# A helical minibinder against a TerB family protein

The surface covered by this binder lay on a TerB family tellurite resistance protein from a Saprospiraceae bacterium. It combined a largely hydrophobic patch of helices and loops with a neighboring acidic stretch. The 94-residue starting design set its second helix against the patch and its arginine-rich fourth helix along the acidic side.

Target sequence: MSNVFRSIKDSEYQQILDAVPLIAILIGAADDHFDPVEKEWAKKIVHIRTFAHDIDLKPIYQDLEPEFEKRLNALWKELPKTSAERNKNISSRLSGLNVIFPKLHPRIASGIYEGLLDYAEQIAKASGGFMRMLSVSQEENEWIGLPMLDPVFFEDEEE

Starting binder: DELEEFLRALLSGRFSPEGKLLLILVVFFFDDDEDFEDFLSSSEFAGLSPEERELFRRVYRQFKDPRREYRRERRRERRENYRRRRRRRRRFRR

The two are predicted to dock like this:
């Protein structure tokens, strides 16, 4: 665990790690099944994030990647089987980040928050197939905006 | 069309299924030049020719700017929605 996470407990850091597979299920799973192809996309997106240059955020994905598939499968097994109940459960678990993010430096919390939003979008585009991955338009799934999370803003260098 | 050329390279049989997936993800999802170049320099893609690398850079560049603009617009929308929500809550204090 990187020094920037010293202000939170190990269990809180694990909640940040778990947010990623939870989002993969929230966006990528059908009612009663999670397609192996969707699991592979979810896993590979985590893999490419281990190449990120942000020295503070990269370790999250480096810590997550070796255990990602095991955590994804464990969470899938313990979550409710219907989309309605499952999405409520995932939303409740993810909302715990609203207590955690304020304990982090705003730049770090914002980077994690934006990274989770990007992940949700990437899962949605991958689930729609190759032609959807070429799209730069907003996905229509209401969960992609991660409405259970309080927005985290930080003033970055303008692009 | 550079996208058409990219797709032909992917379908040529030169890349493993895993390699194809990773290239698609990096070319279409990365928006940081250093991350992209570091990924292409990794051992997973050491066998790419200079011509292939330049093709992938051109396709990456084609999609990175629209992708960055889309993310910027989403961020702006979230900030506006947050400000609207705060005004509604604060009107009982005014």
């Amino acid at each position: 665990m990187s020094n920037v996470f010293r202000s939170i407990k190990d269990s809180e850091y694990q909640q940040i790690l778990d947010a990623v597979p939870l989002i993969a299920i929230l966006i990528g799973a059908a009612d009663d099944h999670f397609d192996p192809v969707e699991k592979e996309w979810a896993k590979k997106i985590v893999h490419i994030r281990t190449f990120a240059h942000d020295i503070d955020l990269k370790p999250i994905y480096q810590d997550l990647e070796p255990e990602f598939e095991k955590r994804l499968n464990a969470l899938w097994k313990e979550l409710p089987k219907t989309s309605a109940e499952r999405n409520k459960n995932i939303s409740s678990r993810l909302s715990g980040l609203n207590v955690i993010f304020p304990k982090l430096h705003p730049r770090i919390a914002s980077g994690i928050y934006e990274g989770l939003l990007d992940y949700a979008e990437q899962i949605a585009k991958a689930s729609g197939g190759f032609m959807r991955m070429l799209s730069v338009s907003q996905e229509e799934n209401e969960w992609i905006g991660l409405p259970m999370l309080d927005p985290v803003f930080f003033e970055d260098e303008e692009e | 069309d550079e996208l058409e050329e990219f797709l032909r390279a992917l379908l040529s049989g030169r890349f493993s299924p895993e390699g194809k997936l990773l290239l698609i993800l990096v070319v279409f999802f990365f928006d940081d030049d250093e991350d992209f170049e570091d990924f292409l320099s990794s051992s997973e893609f050491a066998g790419l020719s200079p011509e292939e690398r330049e093709l992938f850079r051109r396709v990456y560049r084609q999609f990175k700017d629209p992708r960055r603009e889309y993310r910027r617009e989403r961020r702006r929308e979230r900030r506006e929605n947050y400000r609207r929500r705060r005004r509604r809550r604060r009107r009982f204090r005014r």

All structures and binding effects here were computed, and none was tested experimentally. Each candidate was compared with the parent sequence, meaning the best design up to that point.

## Phe28Met/Phe29Asn

On binder helix 2, Phe28 rested on target Leu134, and Phe29 on Ile45, Gln122 and Met133. With both replaced, predicted binding was far better, and this candidate became the parent sequence. The binder shifted, with Met28 lying against Gln122 and Met133, and Asn29 touching Ile48 and hydrogen-bonding to Arg49 and Gln122. An amide may have suited these polar neighbors better than a ring, although neither change was tried alone.

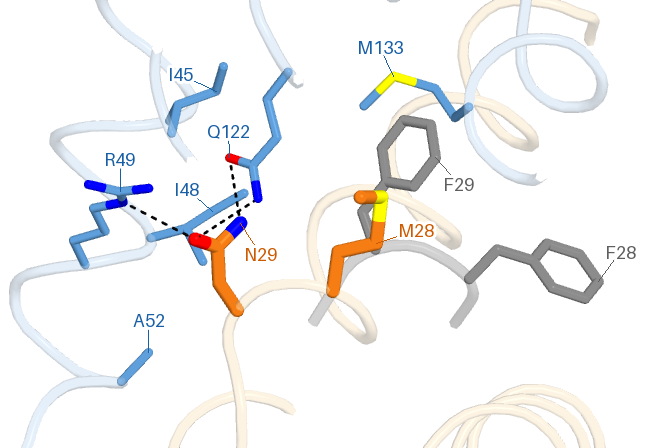
Phe28Met/Phe29Asn near target Ile48, Arg49, Gln122 and Met133, with the old binder laid onto the new pose, old side chains gray, new ones orange and target residues blue. Here and below, any dashes link polar atoms that lie close in one sampled model; the discussion ignores those that don't recur across predictions.

## Arg71Gln

Arg71, on binder helix 4, formed a salt bridge with target Asp118. Glutamine here tended to worsen modeled binding and was not kept. It only grazed Asp118, and losing a positive charge beside the acidic stretch was the likely cost.

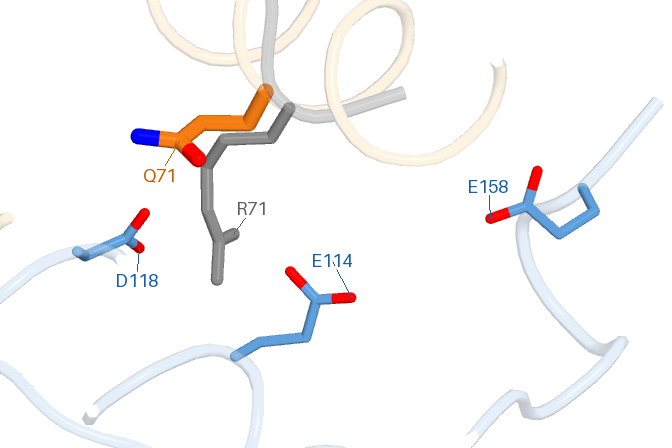
Arg71Gln with target Glu114, Asp118 and Glu158.

## Val26Ala

Val26, on binder helix 2, made only glancing contact with target Ile48. There was reason to expect weaker binding with alanine, so valine stayed. Alanine brushed Ile48 too, leaving the result without a clear local explanation, though binder Leu21 lost Ala126 and Leu25 lost Gln122.

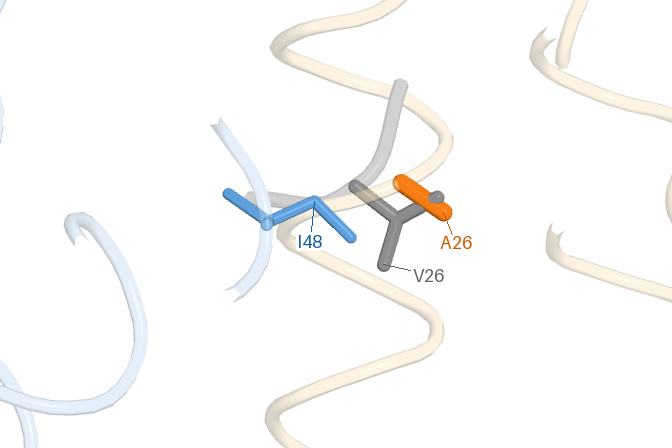
Val26Ala beside target Ile48.

## Asp32Arg

Asp32, in the loop after binder helix 2, had no consistent partner on the target. Following the change to arginine, the binder was predicted to bind more strongly, and the parent sequence now carried Met28, Asn29 and Arg32. The arginine formed a salt bridge with target Asp54, which presumably outweighed its proximity to the positive Arg107. On helix 1, Leu3 and Phe6 also gained contact with target Phe51, and Phe6 with His47.

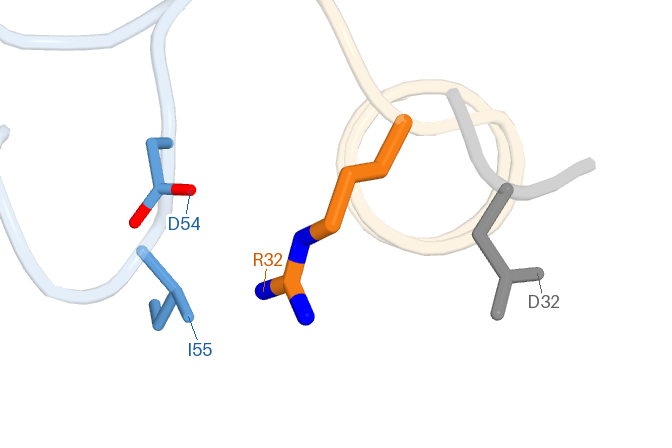
Asp32Arg with target Asp54 and Ile55, the old binder laid onto the new pose.

## Arg79Met

Arg79, on binder helix 4, lay against target Phe153 and paired with Glu158. With methionine in its place, binding was likely to be poorer, and the change was dropped. Methionine kept the Phe153 contact but could not form the salt bridge, suggesting that the charge mattered as well as the long side chain.

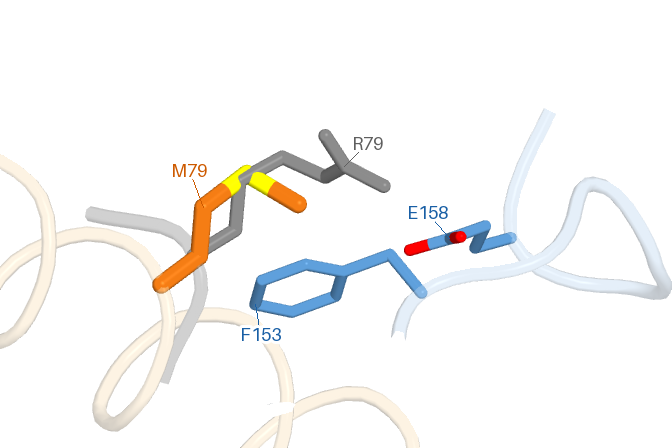
Arg79Met with target Phe153 and Glu158.

## Asp38Arg/Glu69Arg

Neither Asp38 on binder helix 3 nor Glu69 on helix 4 touched the target consistently. Arginine at both tended to weaken predicted binding, and the parent sequence stood. In a shifted pose, Arg38 hydrogen-bonded to the backbone of target Phe51 but approached Lys58, while Arg69 found no partner. Repulsion from Lys58 may have contributed, as may the loss of the Leu3 and Phe6 contacts with Phe51.

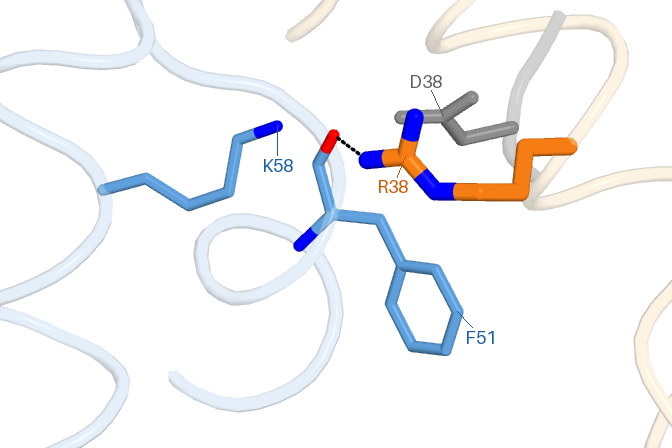
Asp38Arg with target Phe51 and Lys58, the old binder laid onto the new pose.

## Leu25Phe/Asp38Arg

Leu25, midway along binder helix 2, nestled among target Trp41, Ile45, Gln122 and Met133, whereas Asp38 had no steady contact. The expectation for this pair was weaker binding, and it was set aside. Phe25 kept those neighbors and added Ala126, but the binder moved and Arg38 again sat near Lys58. Either bulk or repulsion could have been responsible.

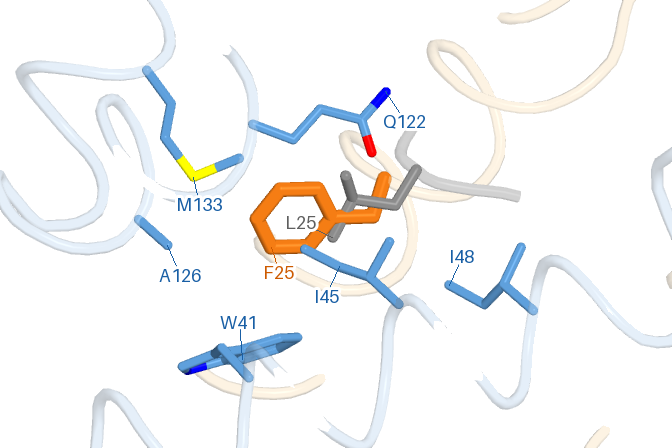
Leu25Phe with target Trp41, Ile45, Gln122, Ala126 and Met133.

## Phe30Ile

Phe30, just beyond binder helix 2, rested on target Ala52. After the change to isoleucine, the binder was predicted to bind more weakly, so phenylalanine remained. Ile30 still touched Ala52, and its own contacts did not explain the decline. Farther away, Leu3 and Phe6 let go of Phe51.

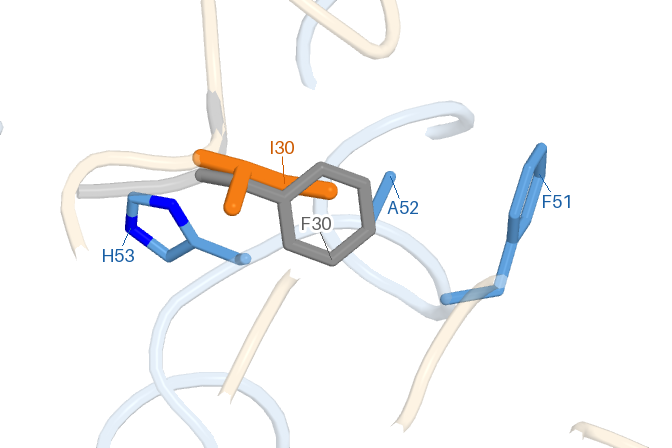
Phe30Ile with target Phe51, Ala52 and His53.

## Leu25Phe/Glu69Arg

This candidate changed binder Leu25, seated against target Trp41, Ile45, Gln122 and Met133, together with the unengaged Glu69. With both changes made, binding was likely to be far poorer, and neither was retained. Phe25 gained Ile48 but lost Trp41 and Met133, while Arg69 had no steady contact. The ring may have fitted poorly in the space leucine had filled.

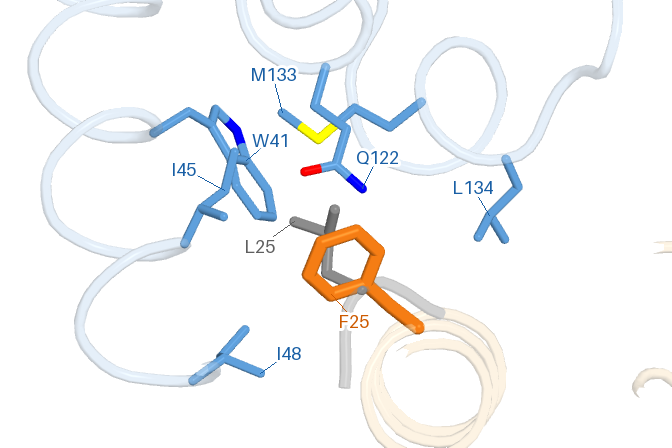
Leu25Phe with target Trp41, Ile45, Ile48, Gln122 and Met133.

## Ser42Asp/Arg75Ile

Binder Ser42 sat in a loop without a regular partner, while Arg75 on helix 4 lay against target Glu114 and Glu157. Together the changes greatly worsened modeled binding and were discarded. Asp42 found no partner either, and Ile75 kept only Glu114. A hydrophobic residue probably suited these acidic neighbors poorly, but an effect of Asp42 could not be excluded.

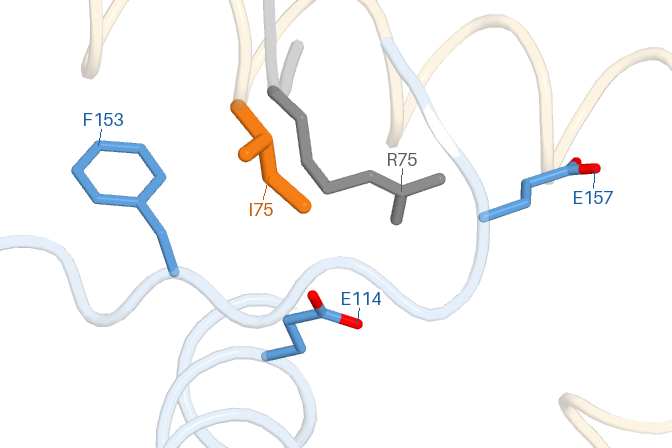
Arg75Ile with target Glu114, Phe153 and Glu157.

## Leu25Phe/Arg68Lys

Here the change at binder Leu25, with its contacts to Trp41, Ile45, Gln122 and Met133, accompanied one at Arg68, a helix 4 residue with no steady target contact. There was reason to expect much weaker binding, and the parent sequence held. The pose shifted, Phe25 traded Met133 for Lys125 and Ala126, and Lys68 stayed unengaged. Since the other change was conservative, the ring was the likelier cause.

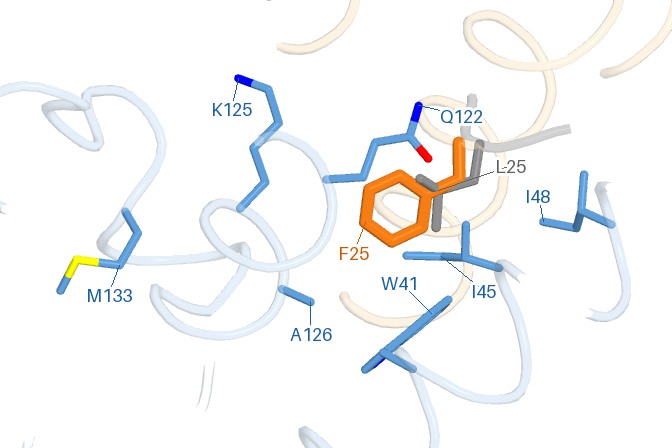
Leu25Phe with target Trp41, Ile45, Gln122, Lys125, Ala126 and Met133.

## Leu21Lys/Arg78Met

Leu21, on binder helix 2, touched target Trp41, Ala126, Gly129, Phe130 and Met133. Arg78, on helix 4, hydrogen-bonded to Tyr113 and paired with Glu114. Following both changes, predicted binding was weaker, and the candidate went no further. Lys21 kept only Trp41, while Met78 lay on Tyr113 and Leu117 without the polar bonds. Putting a charge in the hydrophobic patch and removing one from the acidic side could each have hurt.

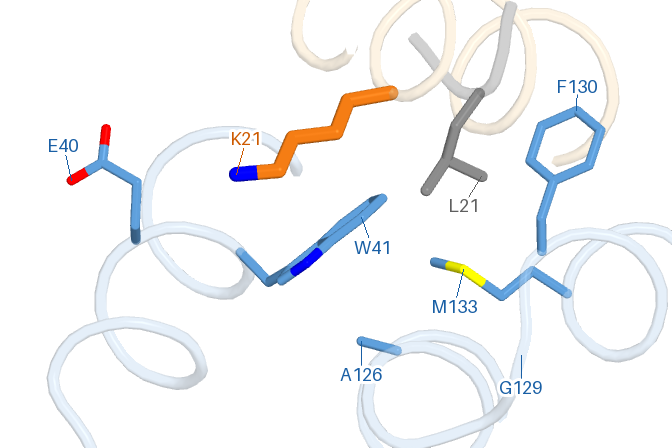
Leu21Lys with target Trp41, Ala126, Gly129, Phe130 and Met133.

## Leu25Phe

Binder Leu25, lodged among target Trp41, Ile45, Gln122 and Met133, was now changed alone. With phenylalanine there, binding was likely to be far poorer, so leucine stayed. The ring kept those contacts and added Ala126, yet binder Leu7 and Val26 lost Phe51, and Asn29 lost its backbone hydrogen bond to His53. This change alone was thus enough to do harm, perhaps because its bulk disturbed the seating of helix 2.

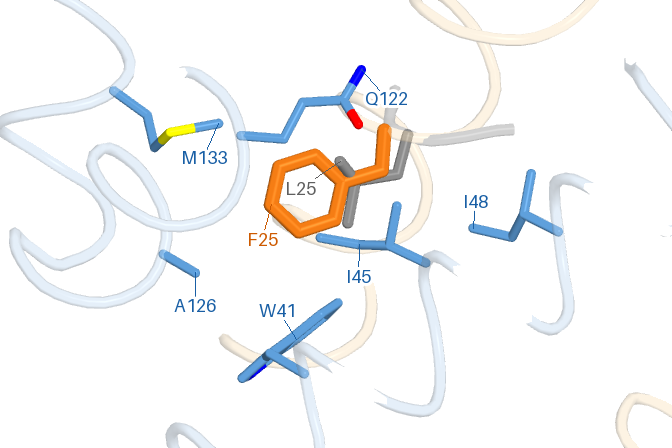
Leu25Phe with target Trp41, Ile45, Ile48, Gln122, Ala126 and Met133.

## Lys20Val

Lys20, early in binder helix 2, leaned on target Phe130. Valine tended to worsen computed binding and was not adopted. It made no lasting target contact, probably because it was too short to reach the ring that lysine's long carbon chain had touched.

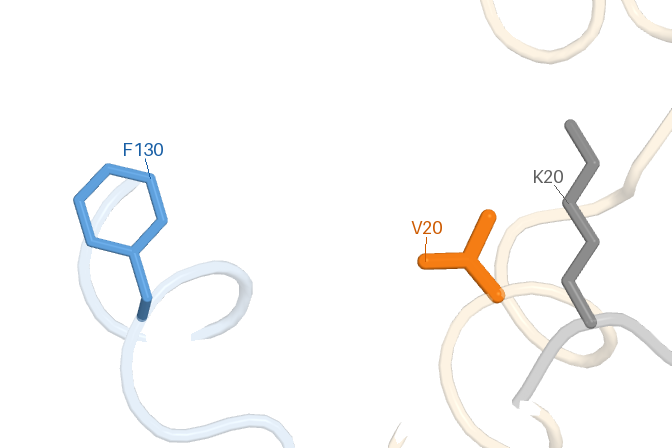
Lys20Val with target Phe130.

## Pro17Trp/Arg72Ser

Pro17, on binder helix 2, only brushed target Phe130, as Arg72 on helix 4 did Glu159. The pair was expected to weaken binding and was not carried forward. Trp17 settled against Phe130 and Ser72 still grazed Glu159, but Leu3 and Phe6 lost Phe51. The contacts at the changed positions did not account for the result.

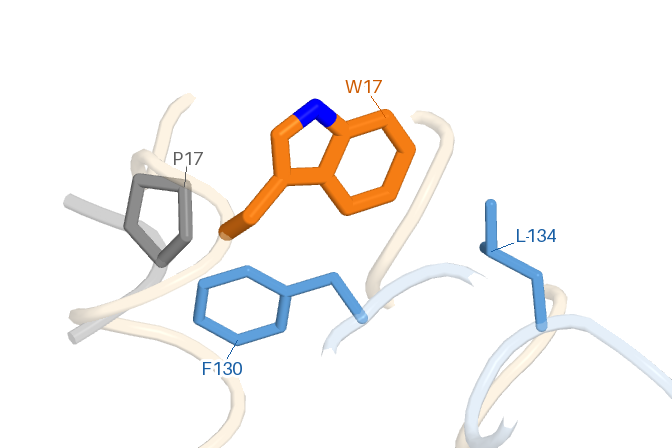
Pro17Trp with target Phe130 and Leu134.

## What the target favored

The best design carried Phe28Met/Phe29Asn/Asp32Arg. Its predicted binding was far better than that of the starting design, and its interface was modeled with confidence.

Final binder: DELEEFLRALLSGRFSPEGKLLLILVVMNFDRDEDFEDFLSSSEFAGLSPEERELFRRVYRQFKDPRREYRRERRRERRENYRRRRRRRRRFRR

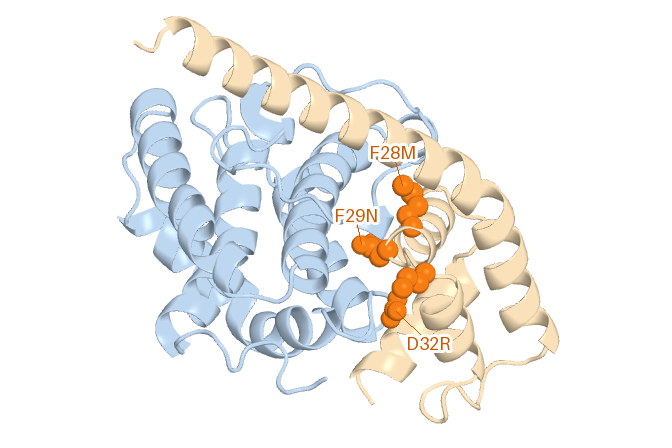
The whole final complex, with the target pale blue, the binder pale orange and side chains that differ from the start as orange spheres.

The predictions favored a hydrophobic face on binder helix 2, with Leu21 and Leu25 against target Trp41 and Met133, and the long Lys20 reaching Phe130. Val26 and Phe30 were preferred to smaller replacements. Met28 and Asn29 were favored as a pair, the asparagine hydrogen-bonding to target Arg49 and Gln122, and Arg32 supplied a positive partner for Asp54.

On helix 4, the models favored arginine at 71, facing target Glu114 and Asp118, and at 79, facing Glu158. The case for Arg75 and Arg78 rested on paired changes. Binder Leu3, Phe6 and Leu7 covered target Phe51, and every candidate after Asp32Arg lost some of that cover, though no change tested those residues directly.

The predictions argued most firmly against phenylalanine at binder position 25, even when it touched more of the target. They also discouraged removing positive charge that paired with the acidic stretch and, less certainly, placing a charge at 21 or an arginine at 38, near target Lys58.